The target is shikimate kinase from a Rhizobiaceae bacterium, an enzyme that phosphorylates shikimate on the pathway to the aromatic amino acids. The site considered here is formed by several helices and neighboring loops, and it mixes hydrophobic side chains with acidic and basic ones. The binder is a nanobody (VHH) of 121 residues. All structures and binding outcomes described here come from computed models of the complex, not from measurements.

Target sequence: MTTSDTTVTGAAAQLRELLGSRVIVFVGLMGAGKTAIGRRVATVTGLPFADSDQEIEKASRMSVAELFDAYGETEFRSLEQRVISRLLQERPGVISTGGGAFMNGDTRAAILEAGVSVWLKADIDTLMTRVMKKQTRPLLKTGNPREIMENLMKARYPVYATANVTVNTRDDRREVIADEVMAALVAHLSEKNA

Starting nanobody: QVQLVESGGGLVQAGGSLRLSCAASGFDFSVWRMEWYRQAPGKEREGVAWITSNGHGTRYADSVKGRFTISRDNAKNTVYLQMNSLKPEDTAVYYCNVKYAFGRDDIVSYWGQGTQVTVSA

Modelled complex:
């Protein structure tokens, strides 16, 4: 490695060894950086990367918003579960999931069985800063977006906390957060008495 | 602030008709899917009818198919439920609901306070 701290290089290599055939699965609210951090981890470890929402949109030829409008939440979550189950068979790898995916009990069980889950936890101010920079969110323009986010946090954080690993994300370089993720994964996987 | 206000409920004889309205405010109504639910005493809330944001797609629970019609008027920010051939089993509090994909796949749900429909034998 010509570019980095040998600790970072060693953590990525060690993670690949410990991971085996499992899939690294990022969970958490929108604005937590799941896709950005997940893609960075995938790049550094040499693992394939998929974004479950992009895979849903590819399979259906519809945006998530269009799918929800046409079919509603129940059918959307059913499709999401099937797509995530398929992605979990593409081992080893890294996937990022949409904010609601881990809330579905069947999807959560599949992730916990076949993968190693990472909750990217952020505080309300970090989430709001990132979400408010998007200019094409009609709900955010017409509602109280901070209150919406607080309610999602209240409802979902207890469930995200059941992920195998939690990493606090903040307004920092994605390389730093990805390094913390890899270190936390190595620590978690090393705790299992083999 | 998102608000949904149902109206048009009341007491009606079996075989009769009612038209429920749900007035929406505090958001851009025309881009959101709208739904009607009901909750009878001692039962779980159940979906009754659904309509797409542009009004072209509709769906109904089997128990009301052919008797109920959902429609919307995007110019008036109002969704309707026309209920015909009412049965005592239709007695419930009826709720208007909006659900929207917030961000990539986060769903946000808002409910009205409900309107009582009572169908006498």
């Amino acid at each position: 490695m010509t570019t980095s701290d040998t600790t970072v290089t060693g953590a990525a290599a060690q993670l690949r060894e410990l991971l085996g055939s499992r899939v690294i699965v990022f969970v958490g609210l929108m604005g937590a950086g799941k896709t950005a951090i997940g893609r960075r981890v995938a790049t550094v470890t040499g693992l394939p990367f998929a974004d479950s929402d992009q895979e849903i949109e590819k399979a259906s030829r519809m945006s998530v918003a269009e799918l929800f409008d046409a079919y509603g939440e129940t059918e959307f979550r059913s499709l999401e579960q099937r797509v995530i189950s398929r992605l979990l068979q593409e081992r080893p790898g890294v996937i990022s999931t949409g904010g609601g995916a881990f809330m579905n009990g069947d999807t959560r069980a599949a992730i916990l069985e076949a993968g190693v889950s990472v909750w990217l936890k952020a505080d309300i101010d970090t989430l709001m800063t990132r979400v408010m920079k998007k200019q094409t969110r009609p709900l955010l323009k017409t509602g109280n977006p901070r209150e919406i986010m607080e309610n999602l946090m209240k409802a979902r954080y207890p469930v995200y906390a059941t992920a195998n690993v939690t990493v606090n994300t903040r307004d920092d370089r994605r390389e730093v957060i990805a390094d913390e993720v890899m270190a936390a994964l190595v620590a978690h996987l090393s705790e299992k008495n083999a | 602030q998102v608000q949904l206000v149902e109206s048009g409920g009341g007491l009606v004889q079996a075989g009769g008709s009612l038209r429920l309205s749900c007035a929406a405010s505090g958001f851009d109504f025309s881009v959101w899917r709208m739904e009607w639910y009901r909750q009878a005493p001692g039962k779980e809330r159940e979906g009754v009818a659904w309509i797409t944001s542009n009004g072209h797609g509709t769906r109904y629970a089997d128990s009301v198919k052919g008797r109920f019609t959902i429609s919307r008027d995007n110019a008036k920010n109002t969704v309707y439920l026309q209920m015909n051939s009412l049965k005592p089993e239709d007695t419930a509090v009826y709720y208007c609901n909006v659900k929207y994909a917030f961000g990539r796949d986060d769903i946000v749900s808002y409910w009205g306070q409900g309107t009582q429909v009572t169908v006498s034998a």

Residues are numbered sequentially along each chain, not by an antibody scheme. At the start, the binder's Arg33 in CDR1 and Thr52 and Ser53 in CDR2 gather around target Asp69, while CDR3 supplies most of the remaining interface. Each variant is made from the best design so far, called the reference, and is compared with it.

Introduce F27W in CDR1 and V108S in CDR3, and the result is a large decline in predicted binding. Trp27 rests on target Thr142 just as the phenylalanine does, so the larger ring finds no new partner. Val108 lies against target Ile148, whereas the small, polar serine only grazes Ile148 and Leu152. The binder's Asp106 also loses its hydrogen bond to the backbone of target Gly100. Poorer hydrophobic packing may contribute, but the two mutations cannot be judged separately.

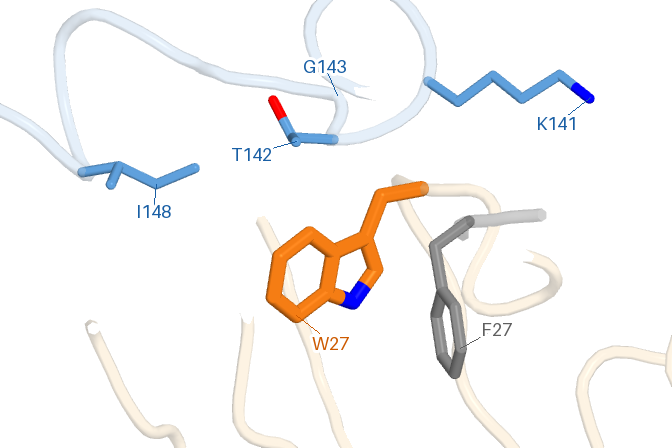
F27W near target Lys141, Thr142 and Ile148, with the old side chain in gray, the new one in orange and target residues in blue. In every panel, a dashed line is a polar contact in that particular model; the description keeps to bonds found in a majority of the models.

Predicted binding with A101S and G103N, both in CDR3, holds about level. Ser101 gives up the alanine's contacts with target Ala65 and Phe68, while Asn103 reaches target Met30 and Val131 from a position that previously had no side chain. The gains and losses may roughly cancel, and the starting design remains the reference.

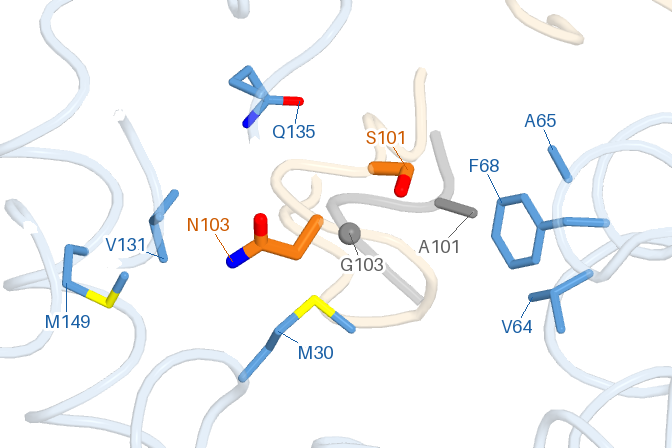
A101S and G103N, shown with target Met30, Ala65, Phe68 and Val131.

Grafting R104A and I107G onto the reference's CDR3 is predicted to loosen its grip. Ala104 meets target Phe76 and Gly98 and forms a backbone hydrogen bond to Arg77, where the arginine makes only glancing contact. Glycine, however, cannot replace the packing of Ile107 against target Phe68 and Glu73, and the binder shifts position. Losing that side chain plausibly leaves the loop less well anchored.

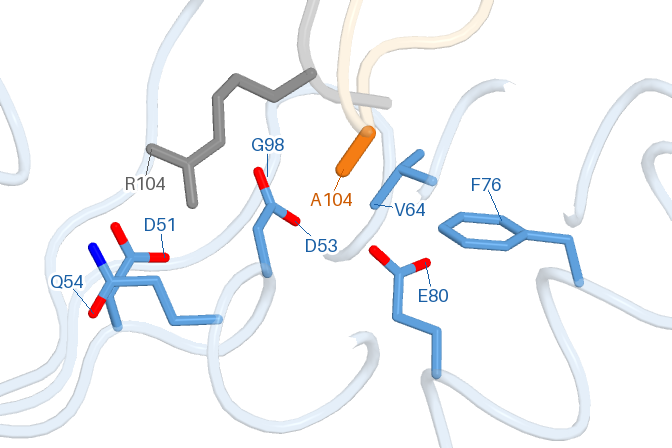
R104A among target Asp53, Val64, Phe76 and Gly98.

Introduce D105S and I107Y in CDR3, and the model gives an improvement in binding. The binder's Asp105 sits close to target Asp53, placing like charges together. Ser105 instead hydrogen bonds to that carboxylate, touches target Phe76 and bonds through its backbone to target Arg77. Tyr107 preserves the contact with target Phe68 and adds a backbone hydrogen bond to Arg156. Exchanging repulsion for a hydrogen bond is a likely benefit, although the gain belongs to the pair. Both mutations enter the reference.

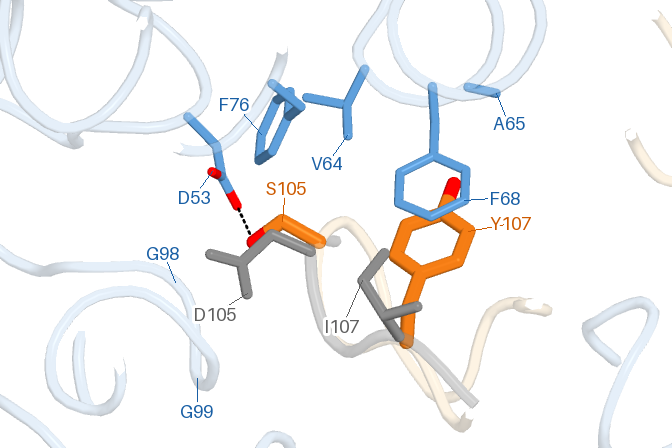
D105S and I107Y, shown with target Asp53, Phe68 and Phe76.

Predicted binding with T52Y in CDR2 and Y110F in CDR3 worsens sharply. In the reference, Thr52 sits against target Asp69 and Tyr110 only brushes target Ile148. The variant cannot be placed reliably on the target, so there are no new contacts to interpret. A bulky ring may fit poorly where the threonine sits, but this is conjecture.

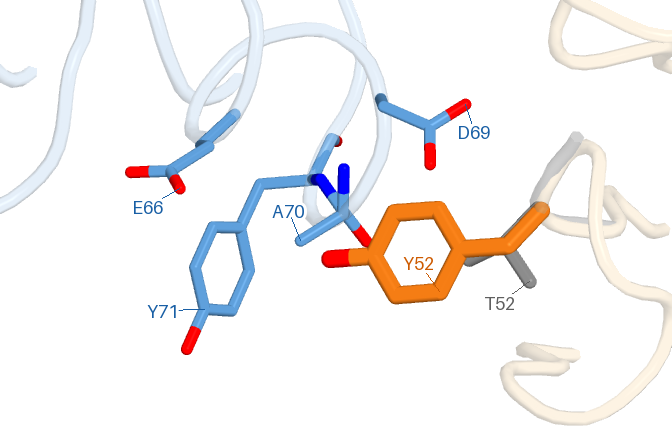
T52Y laid onto the reference pose, near target Glu66, Asp69 and Ala70.

Grafting G103R and R104Y onto the reference greatly weakens its modeled hold. In this reference, Arg104 lies along target Asp53 and Val64 and forms a salt bridge with Glu57. Tyr104 makes backbone hydrogen bonds to target Asp53 and Gly99 but cannot supply the charge, and Arg103 scarcely reaches the target. The binder's Phe102 also loses target Pro145 and Ile148. The new hydrogen bonds apparently do not repay the lost salt bridge and packing.

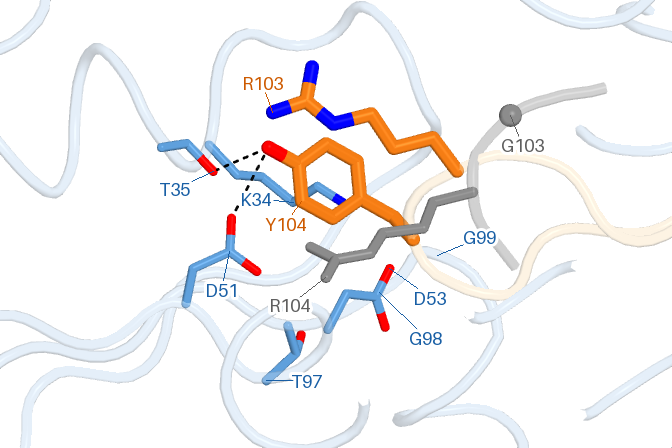
G103R and R104Y, with the old binder laid onto the new pose, near target Asp51, Asp53 and Gly99.

Introduce F102L and D106E in CDR3, and predicted binding declines. Phe102 occupies a broad hydrophobic patch that includes target Met30, Ile148, Met149 and Leu152, whereas leucine reaches only Met30 and Leu139. Glu106 keeps the salt bridge to target Arg156 but lacks the aspartate's hydrogen bonds to the target backbone at Met30, Gly99 and Gly100. One extra methylene may thus preserve a charge pairing while spoiling the more exacting geometry of hydrogen bonds.

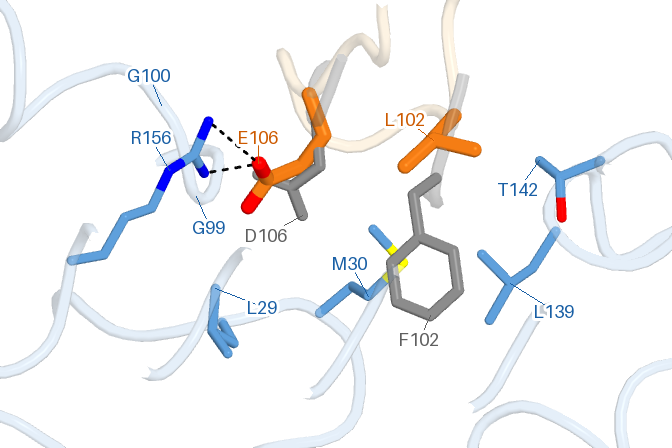
F102L and D106E, shown with target Met30, Gly99, Gly100, Leu139 and Arg156.

Computed binding with K99H and S105H, both in CDR3, worsens. His99 retains the lysine's packing against target Phe68 and Glu73 and adds a hydrogen bond to Glu73. His105 still bonds to target Asp53 but loses the serine's contacts with Phe76 and Arg77, and the binder's Arg104 no longer rests on Asp53. The ring may be too large to sit where serine does.

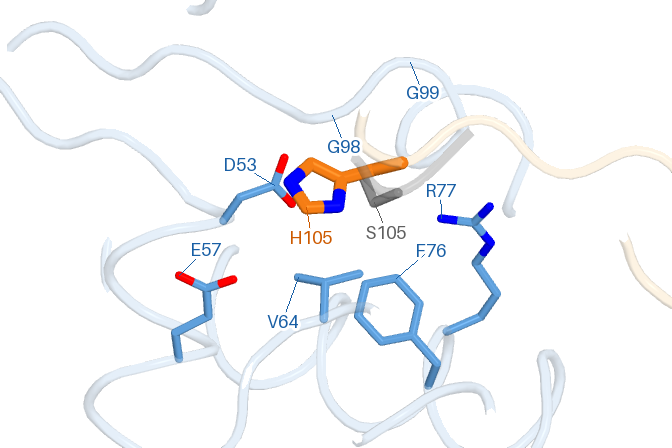
S105H among target Asp53, Val64, Phe76 and Arg77.

Grafting S105K and Y107N onto the reference loosens its predicted grip severely. The mutations replace the small hydrogen bond partner of target Asp53 with a long cation and remove the ring that meets target Phe68. No dependable pose emerges, so the cause is uncertain, but offering a positive charge to an acidic neighborhood is evidently not sufficient here.

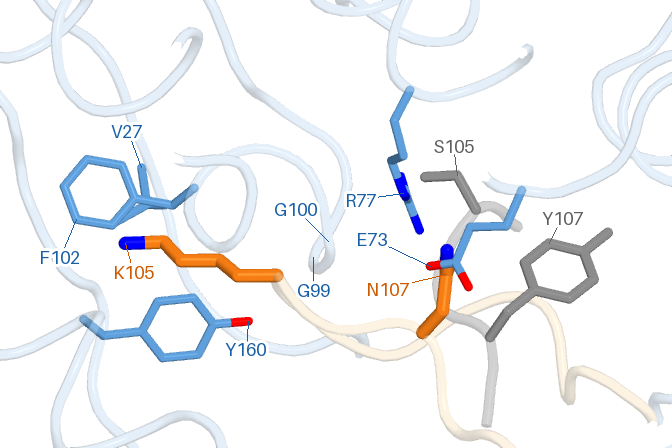
S105K and Y107N laid onto the reference pose, near target Glu73, Arg77 and Gly99.

Introduce F102I and Y107W, and the prediction is stronger binding. Ile102 covers less of the hydrophobic patch than phenylalanine, touching target Met30, Leu139 and Leu152. Trp107 gives up the backbone bond to target Arg156 but spreads across Val64, Phe68, Glu73, Phe76 and Arg77. The broad indole plausibly suits this surface of aromatic rings and aliphatic side-chain segments, enough to offset some lost hydrogen bonding by the binder's Asp106. Both mutations are carried forward.

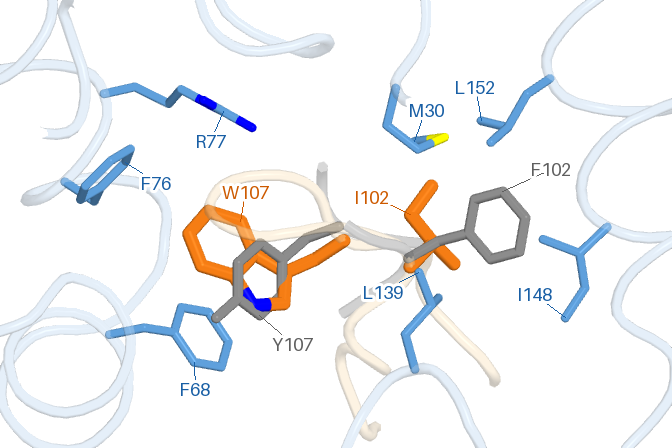
F102I and Y107W, shown with target Met30, Phe68, Phe76, Leu139 and Leu152.

Predicted binding with Y100T and G103D in CDR3 improves. Thr100 loses the tyrosine's hydrogen bond to the backbone of target Pro138 and makes little contact of its own. Asp103, in contrast, settles against target Met30 and forms a salt bridge with Arg137. Elsewhere, the binder's Trp32 meets target Phe68, and its Arg33 and Ile102 gain hydrogen bonds to the target backbone at Ala70 and Leu139, respectively. The new charge pair is an attractive explanation, though these adjustments may matter too. This variant becomes the reference.

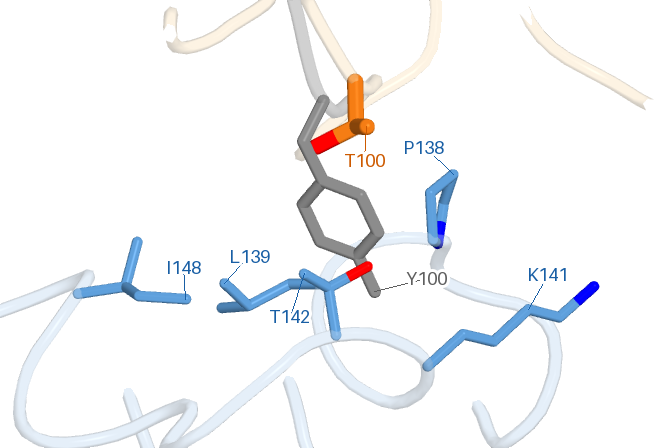
Y100T beside target Pro138, Leu139 and Thr142.

Grafting I102M and R104K onto the reference is expected to weaken its hold. Lys104 reproduces the arginine's contacts, including the salt bridge to target Glu57. Met102 keeps target Met30 and Leu152 but loses both the packing and the backbone hydrogen bond with Leu139. The visible losses point toward position 102, without excluding a cost from the lysine.

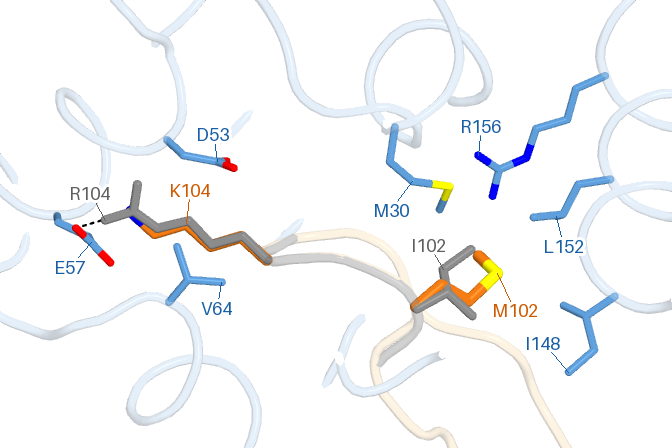
I102M and R104K, shown with target Met30, Asp53, Glu57 and Leu152.

Introduce D106A and Y110K, and a steep decline in predicted binding follows. Asp106 pairs with target Arg156 and hydrogen bonds to the backbone of Gly100, while Tyr110 now rests on target Thr142. Neither replacement maintains a contact. Backbone amides beside an arginine make a natural site for a carboxylate, and leaving it empty is probably costly.

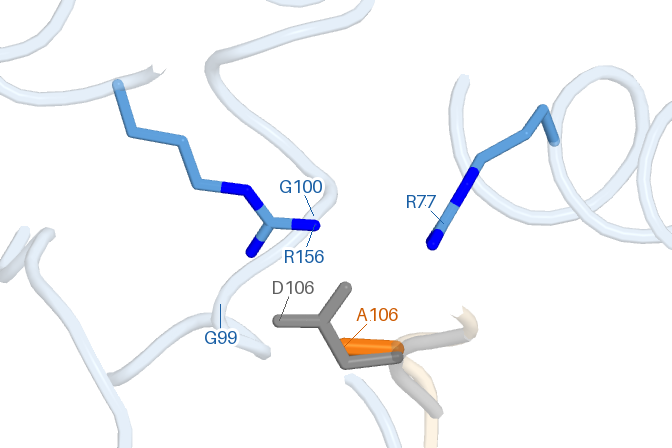
D106A near target Arg77, Gly99, Gly100 and Arg156.

Modeled binding with I102K and S105V worsens greatly. The complex is too uncertain for new contacts to be assigned, but the old ones suggest two difficulties. Lysine would bring a charge to the hydrophobic patch of target Met30, Leu139 and Leu152, and valine has no hydroxyl to offer target Asp53.

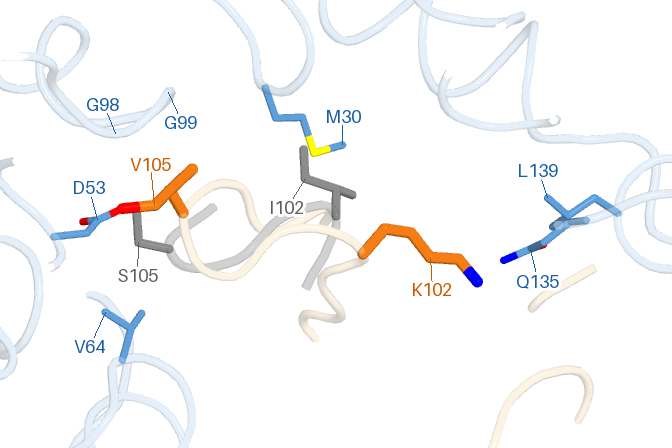
I102K and S105V, shown with target Met30, Asp53 and Leu139.

Grafting V108I and Y110P onto the reference loosens its predicted grip. Ile108 packs against target Ile148, where the valine merely skims Leu152, but Pro110 loses the tyrosine's contact with target Thr142. Proline also restricts the backbone and may disturb the base of CDR3, an effect that these contacts cannot establish.

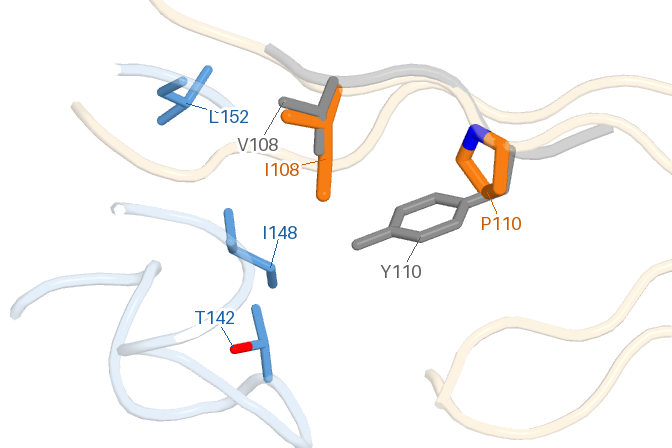
V108I and Y110P near target Thr142, Ile148 and Leu152.

Introduce D103F and S105D, and computed binding declines. Phe103 lies against target Met30, Val131 and Met149 but forfeits the salt bridge to Arg137. Asp105 returns a negative charge to the vicinity of target Asp53 and Glu80, and the binder's Ile102 loses its backbone bond to target Leu139. The added hydrophobic contact seems unable to compensate for the poorer match of charges, and the reference stands.

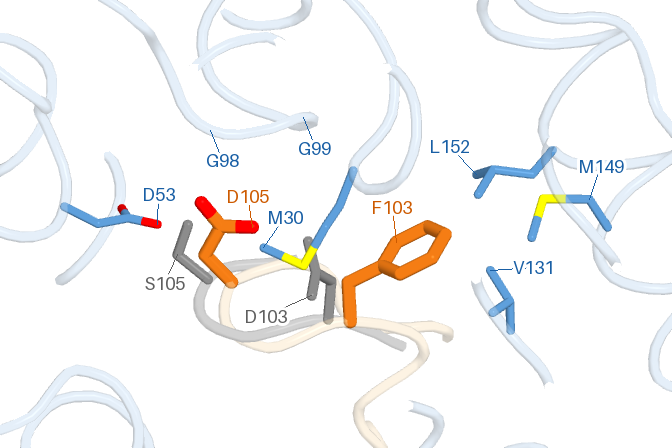
D103F and S105D, shown with target Met30, Asp53, Val131 and Met149.

The best design overall therefore carries Y100T, F102I, G103D, D105S and I107W, the last reached by way of tyrosine. It is predicted to bind far better than the starting nanobody, and its interface is modeled with confidence.

Final sequence: QVQLVESGGGLVQAGGSLRLSCAASGFDFSVWRMEWYRQAPGKEREGVAWITSNGHGTRYADSVKGRFTISRDNAKNTVYLQMNSLKPEDTAVYYCNVKTAIDRSDWVSYWGQGTQVTVSA

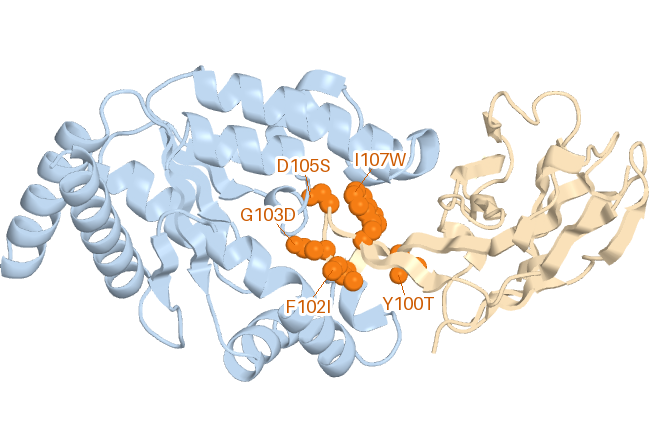
The final complex, with the target in pale blue, the binder in pale orange and the side chains that differ from the start as orange spheres.

The predictions favor an interface carried by binder positions 102 to 107, although each individual preference is inferred from mutations made in pairs. Two hydrophobic residues flank this stretch: isoleucine at 102, against target Met30, Leu139 and Leu152, and tryptophan at 107, across target Phe68 and Phe76. Between them, the favored side chains answer the target's charges in turn. Aspartate at 103 pairs with Arg137, arginine at 104 pairs with Glu57, a small neutral serine at 105 hydrogen bonds to Asp53, and aspartate at 106 reaches both Arg156 and the Gly100 backbone. The binder's Arg33, Thr52 and Ser53 provide a second foothold around target Asp69.

The predictions disfavor an acidic, bulky or purely hydrophobic residue at binder position 105, a charge at 102, a small residue at 107, and lengthening or removing the acidic side chain at 106. Variants with tyrosine at 52, serine at 108 or a replacement for the binder's Tyr110 also fare poorly. What this site appears to reward is a loop that covers both hydrophobic patches while placing a suitable partner beside each charge between them.